A surface that mixes aromatic rings with charged side chains poses a double problem: a binder must cover the nonpolar patches without stranding the charges beside them. This site on a DUF4920 domain-containing protein from Alteromonadaceae was such a surface, built largely from loops and strands.

Target sequence: MKKLISCSIILSALISSHSFALSDTLRLSEPVVKNAISETFGQALNTSLEKVTIAELANDSSKHLGKPFQVETKIAKVCQKKGCFFIAQQDEHVLRVSFKDYGFFIPTDSSGKTVLLAGELIQKEMSQQQAAHFTDDLQTESAAIRPGIVYEIVATSVQIPLS

The starting design was a helical minibinder of 82 residues: NELVEVFIELIELLENGGYLDPFQRKFARSMLDAMEAENEFSEHDVYRMDAFLDDIREDIEGDEEVEEVLERFIEIFEEANQ

Every outcome rested on a computed assessment of a predicted structure, and neither was measured. Each step introduced mutations into the working design, the best binder up to that point, and was compared with it.

## Step 1: position 44

Mutating histidine 44 to phenylalanine, in helix 3, gave a design that ranked better and was carried forward. The histidine had hydrogen-bonded to target Ser29 and rested against Phe105. The phenylalanine gave up that bond and lay against target Gly103 and Phe105 in a shifted pose, suggesting that nonpolar contact was worth more here.

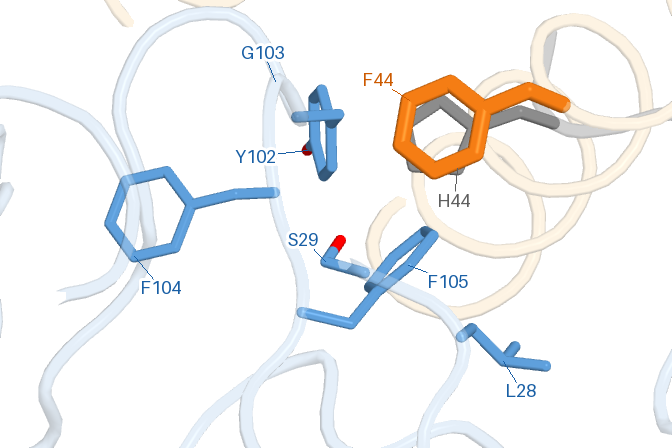
Histidine 44 (gray) to phenylalanine (orange), with target residues including Ser29, Gly103 and Phe105 in blue. These views use one predicted model apiece and draw its polar contacts as dashes; a bond that most other predictions lack is treated as absent in the text.

## Step 2: positions 48, 59 and 78

Arginine 48 to valine, aspartate 59 to methionine and glutamate 78 to asparagine together ranked far worse and were discarded. The variant could not be placed reliably on the target. In helix 3, Arg48 had hydrogen-bonded to the target backbone at Asp101 and Tyr102, and Asp59 had paired with target Lys124. Neither nonpolar replacement could supply those interactions, a plausible cause. Binder Glu78 had made no stable contact.

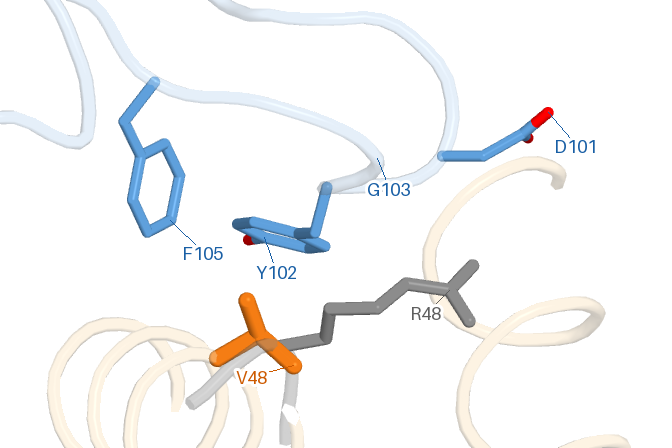
Arginine 48 to valine, with target Asp101, Tyr102 and Phe105.

## Step 3: positions 54, 61 and 78

With aspartate 54 to leucine, glutamate 61 to proline and glutamate 78 to isoleucine, the design was far less likely to bind, by the model, and was dropped. No dependable pose emerged. Leucine could not preserve the salt bridge from binder Asp54 to target Lys81, and proline may have strained the loop where Glu61 had grazed target Gln129. The individual effects were not separable.

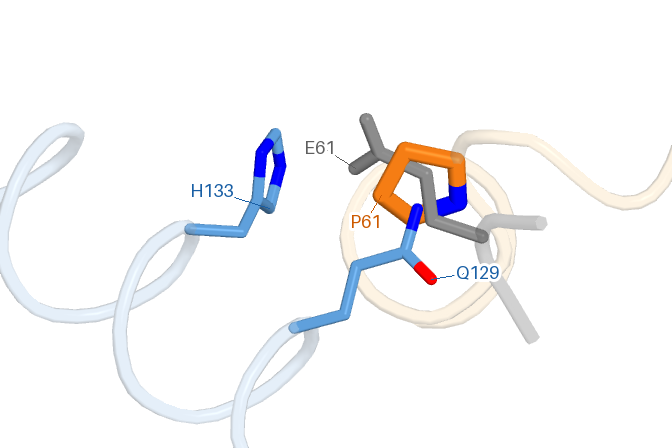
Glutamate 61 to proline, with target Gln129 and His133.

## Step 4: positions 47, 71 and 74

Combining tyrosine 47 to aspartate, glutamate 71 to isoleucine and isoleucine 74 to tyrosine ranked worse, so none was kept. Tyr47, in helix 3, had touched target Leu28, Lys82 and Phe105. The aspartate gained a salt bridge to Lys82 but lost Leu28, and the pose moved. A charge pair may have been poor compensation for the ring, although the helix 4 mutations, which made no lasting target contact, could also have contributed.

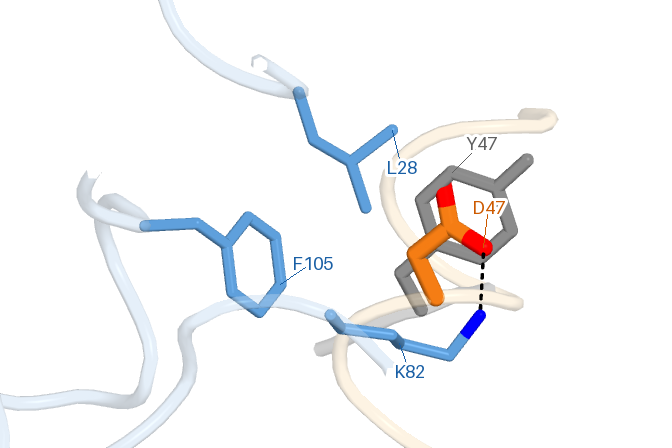
Tyrosine 47 to aspartate, with target Leu28, Lys82 and Phe105.

## Step 5: positions 51, 52 and 71

A variant carrying alanine 51 to tryptophan, phenylalanine 52 to isoleucine and glutamate 71 to alanine ranked far worse and was set aside. Its placement was uncertain. In helix 3, Ala51 had sat against target Cys84 and Tyr102, with binder Phe52 also meeting Tyr102. Crowding by tryptophan, loss of the phenyl ring, or both could have disrupted this close fit.

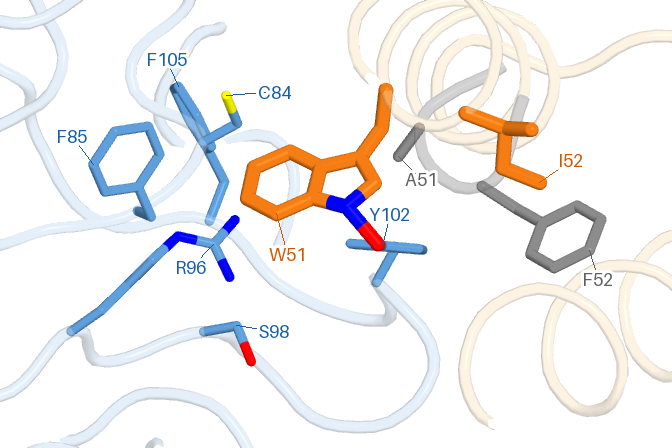
Alanine 51 to tryptophan and phenylalanine 52 to isoleucine, with target Cys84, Tyr102 and Phe105.

## Step 6: position 23

Changing phenylalanine 23 to tryptophan, in helix 2, made binding less likely by the model, and Phe23 stayed. The phenylalanine had contacted target Lys100, Glu120, Ile122 and Val154, whereas tryptophan retained only Lys100. The binder shifted, and its Tyr47 lost contact with target Lys82. The larger ring apparently fitted this patch poorly.

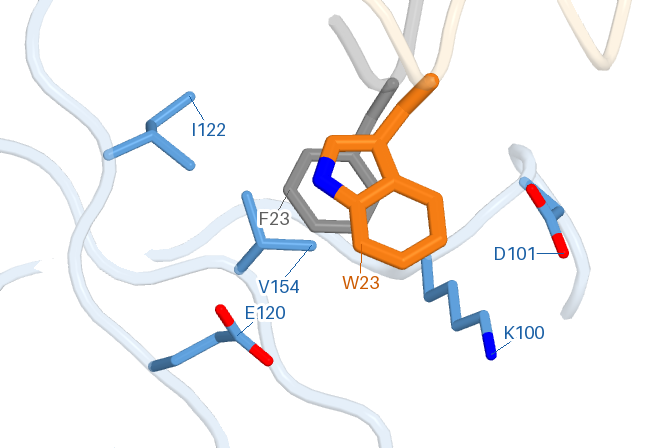
Phenylalanine 23 to tryptophan, with target Lys100, Glu120, Ile122 and Val154.

## Step 7: position 50

The mutation of aspartate 50 to glutamate, in helix 3, ranked better and joined Phe44 in the working design. Both acids formed a salt bridge with target Lys82, but glutamate also packed against the lysine. Its extra methylene probably added contact while preserving the charge pair.

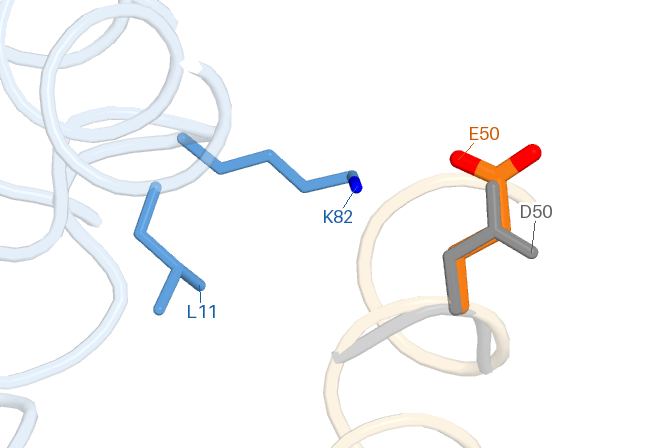
Aspartate 50 to glutamate, with target Leu11 and Lys82.

## Step 8: position 48

On its own, arginine 48 to leucine ranked far worse and was rejected. No credible pose was found. Arginine had lain against target Tyr102 while hydrogen-bonding to the backbone of Asp101 and Tyr102. Leucine offered nonpolar bulk but no side-chain donors, suggesting that those bonds helped anchor the binder.

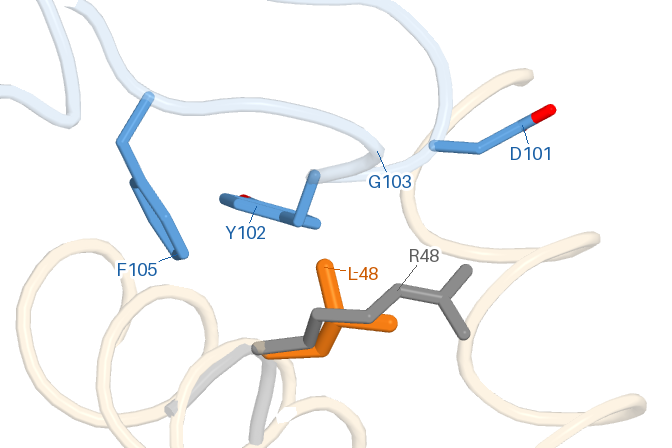
Arginine 48 to leucine, overlaid on the earlier pose, with target Asp101 and Tyr102.

## Step 9: position 44

Reverting phenylalanine 44 to histidine ranked worse, so Phe44 remained. Histidine recovered the hydrogen bond to target Ser29 and still touched Phe105, but lost Gly103. This agreed with step 1, now with Glu50 in the binder.

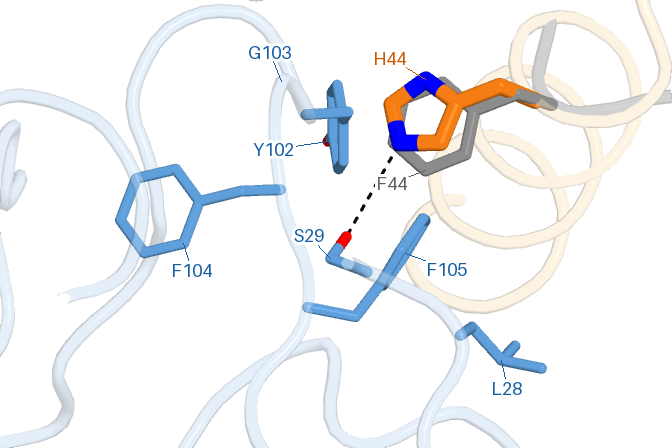
Phenylalanine 44 to histidine, with target Ser29, Gly103 and Phe105.

## Step 10: position 27

By the model, phenylalanine 27 to tyrosine left the design less likely to bind, and it was not adopted. Either ring reached from helix 2 to target Tyr102, so the contacts did not explain the difference.

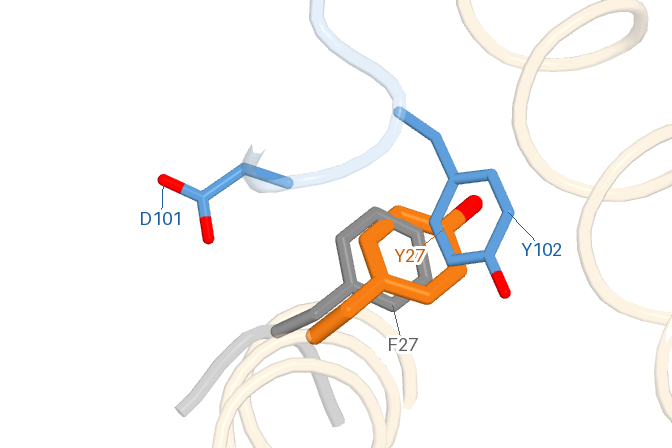
Phenylalanine 27 to tyrosine, with target Asp101 and Tyr102.

## Step 11: position 52

The single mutation of phenylalanine 52 to valine ranked far worse and was discarded. Valine still touched target Tyr102, but the pose changed. Binder Phe23 lost target Ile122, while binder Phe44 reached target Phe104, and binder Arg57 and Glu58 met target His133. The smaller side chain may have let the interface settle into a poorer arrangement despite these new contacts.

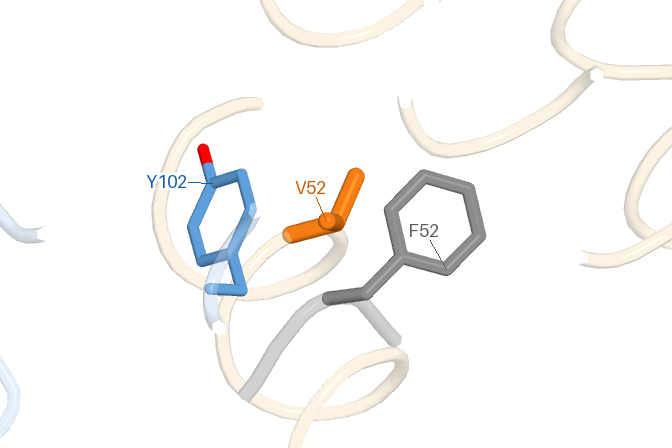
Phenylalanine 52 to valine beside target Tyr102, with the old binder overlaid on the new pose.

## Step 12: position 58

Shortening glutamate 58 to alanine, in helix 3, ranked worse, leaving the working design unchanged. Glutamate had held no stable contact, whereas alanine touched target His133. Elsewhere, binder Asp59 gained contact with target Gln130, but binder Asp55 lost its salt bridge to target Arg96, Ala51 left target Cys84, and Lys26 approached the like-charged target Lys100. These indirect changes may have accounted for the decline.

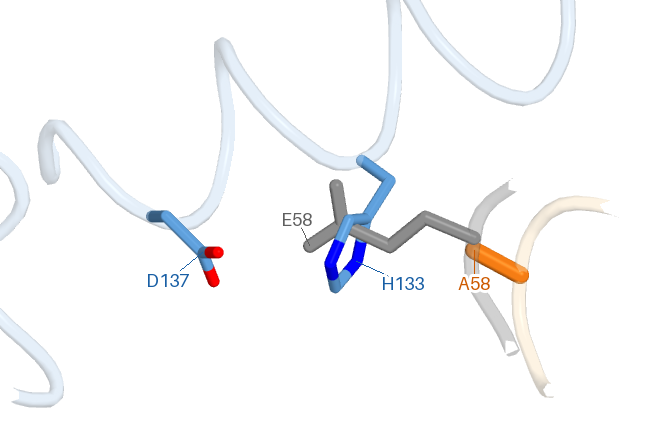
Glutamate 58 to alanine, with target His133 and Asp137.

## Step 13: positions 27, 44 and 48

Together, phenylalanine 27 to methionine, phenylalanine 44 to isoleucine and arginine 48 to leucine made predicted binding far less likely and were dropped. The pose could not be assigned with confidence. The rings that had met target Tyr102 and Phe105 were gone, as were the arginine's hydrogen-bond donors. Because binder Leu48 alone had been so damaging, little could be inferred about the other mutations.

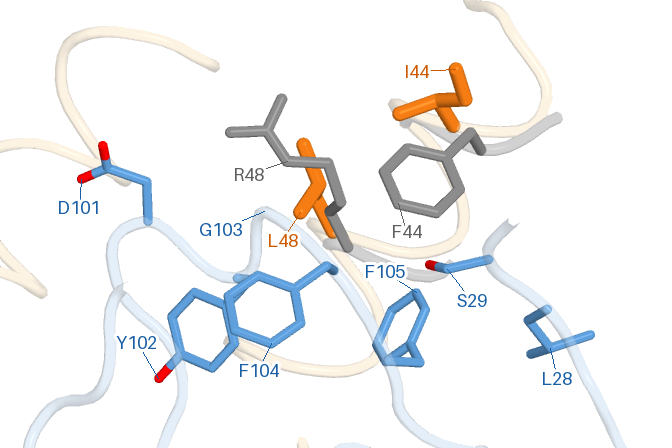
Phenylalanine 44 to isoleucine and arginine 48 to leucine, overlaid on the earlier pose, with target Asp101, Tyr102 and Phe105.

## Step 14: positions 21, 52 and 54

The combination of aspartate 21 to tyrosine, phenylalanine 52 to leucine and aspartate 54 to tryptophan ranked far worse and was not kept. Binder loop residue 21 traded its salt bridge to target Lys124 for broader contact across Ile122, Gln123, Lys124 and Glu152, hydrogen-bonding to the last. Leu52 still met target Tyr102, and Trp54 touched target Lys81 without pairing its charge. In the shifted pose, binder Tyr19 and Phe23 gained contacts, while Ala51 lost target Cys84. Losing the Phe52 ring or the salt bridges may have outweighed the gains.

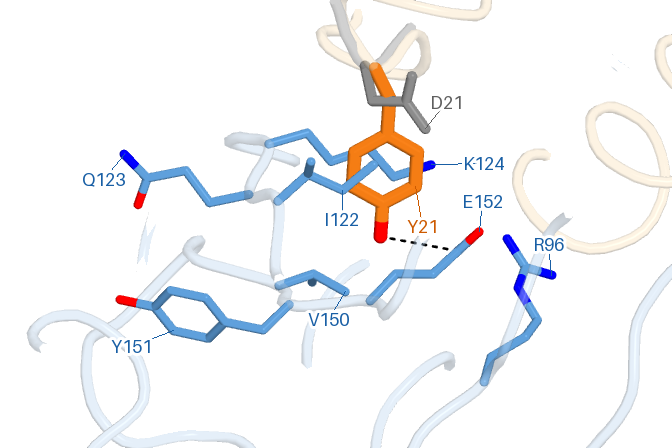
Aspartate 21 to tyrosine near target Ile122, Lys124 and Glu152, with the old binder overlaid on the new pose.

## Step 15: positions 12, 21 and 26

Glutamate 12 to arginine, aspartate 21 to phenylalanine and lysine 26 to serine together ranked better and entered the working design. Phe21 gave up the salt bridge to target Lys124, kept contact with Ile122 and spread over Gln123, Lys124 and Glu152. Binder Tyr19 gained hydrogen bonds to target Lys124 and Gln130, and Phe23 reached target Ser98. Ser26, like the lysine, only brushed target Asp101, and binder position 12 remained without a stable partner. Wider coverage of the target strands was a plausible cause, though no mutation was tested alone.

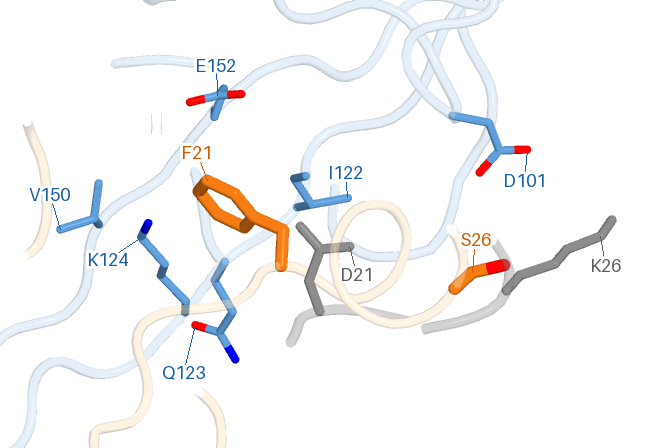
Aspartate 21 to phenylalanine and lysine 26 to serine, with target Asp101, Ile122, Lys124 and Glu152.

## Step 16: position 3

With leucine 3 to methionine, in helix 1, the design ranked about the same, and Leu3 was retained. Neither side chain engaged the target consistently.

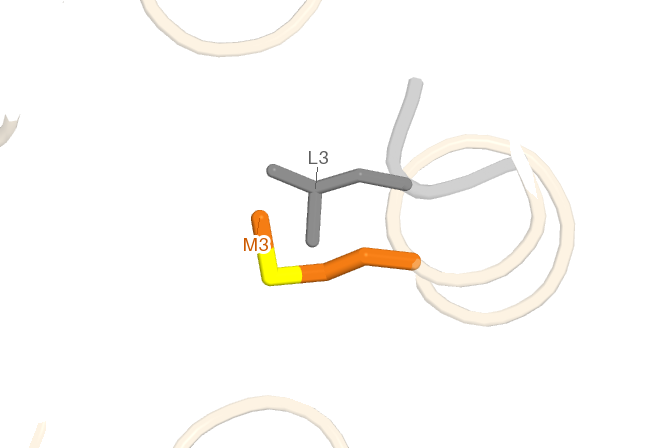
Leucine 3 to methionine, with no target residue near enough to be drawn.

## The resulting design

The best design overall came from step 15: NELVEVFIELIRLLENGGYLFPFQRSFARSMLDAMEAENEFSEFDVYRMEAFLDDIREDIEGDEEVEEVLERFIEIFEEANQ

It differed from the start by Arg12, Phe21, Ser26, Phe44 and Glu50, ranked far better, and had a confidently predicted interface.

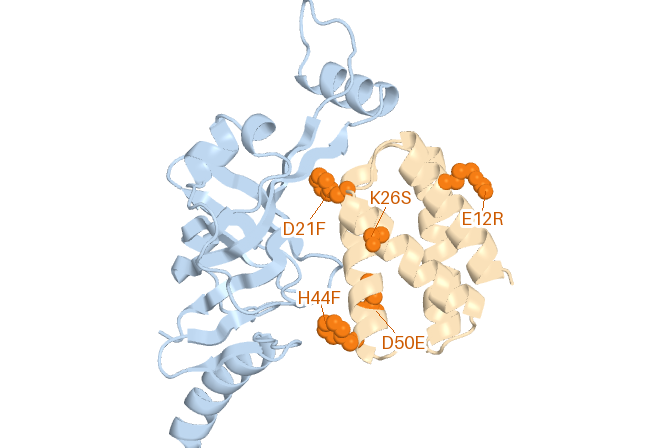
The final complex, with the target pale blue, the binder pale orange and side chains that differ from the start as orange spheres.

The predictions favored a binder that surrounded target Tyr102, using Phe23, Gln24, Phe27, Arg48, Ala51, Phe52 and Asp55. The strongest evidence was for arginine at 48, which hydrogen-bonded to the target backbone, and for a large aromatic side chain at 52. Phenylalanine was also preferred to tryptophan at 23, to tyrosine at 27 and to histidine at 44, beside target Phe105. Support for phenylalanine at 21, tyrosine at 47 and a small residue at 51 came only from combined mutations.

Around this core, the favored design set acids against the target's basic residues: Glu50 with Lys82, Asp54 with Lys81, Asp55 and Glu58 with Arg96, and Asp59 with Lys124. Of these binder positions, only 50 and 58 were tested singly, and glutamate was preferred at both. The predictions argued against aliphatic replacements at 48 or 52, larger rings at 23 or 27, and stripping these acids from helix 3.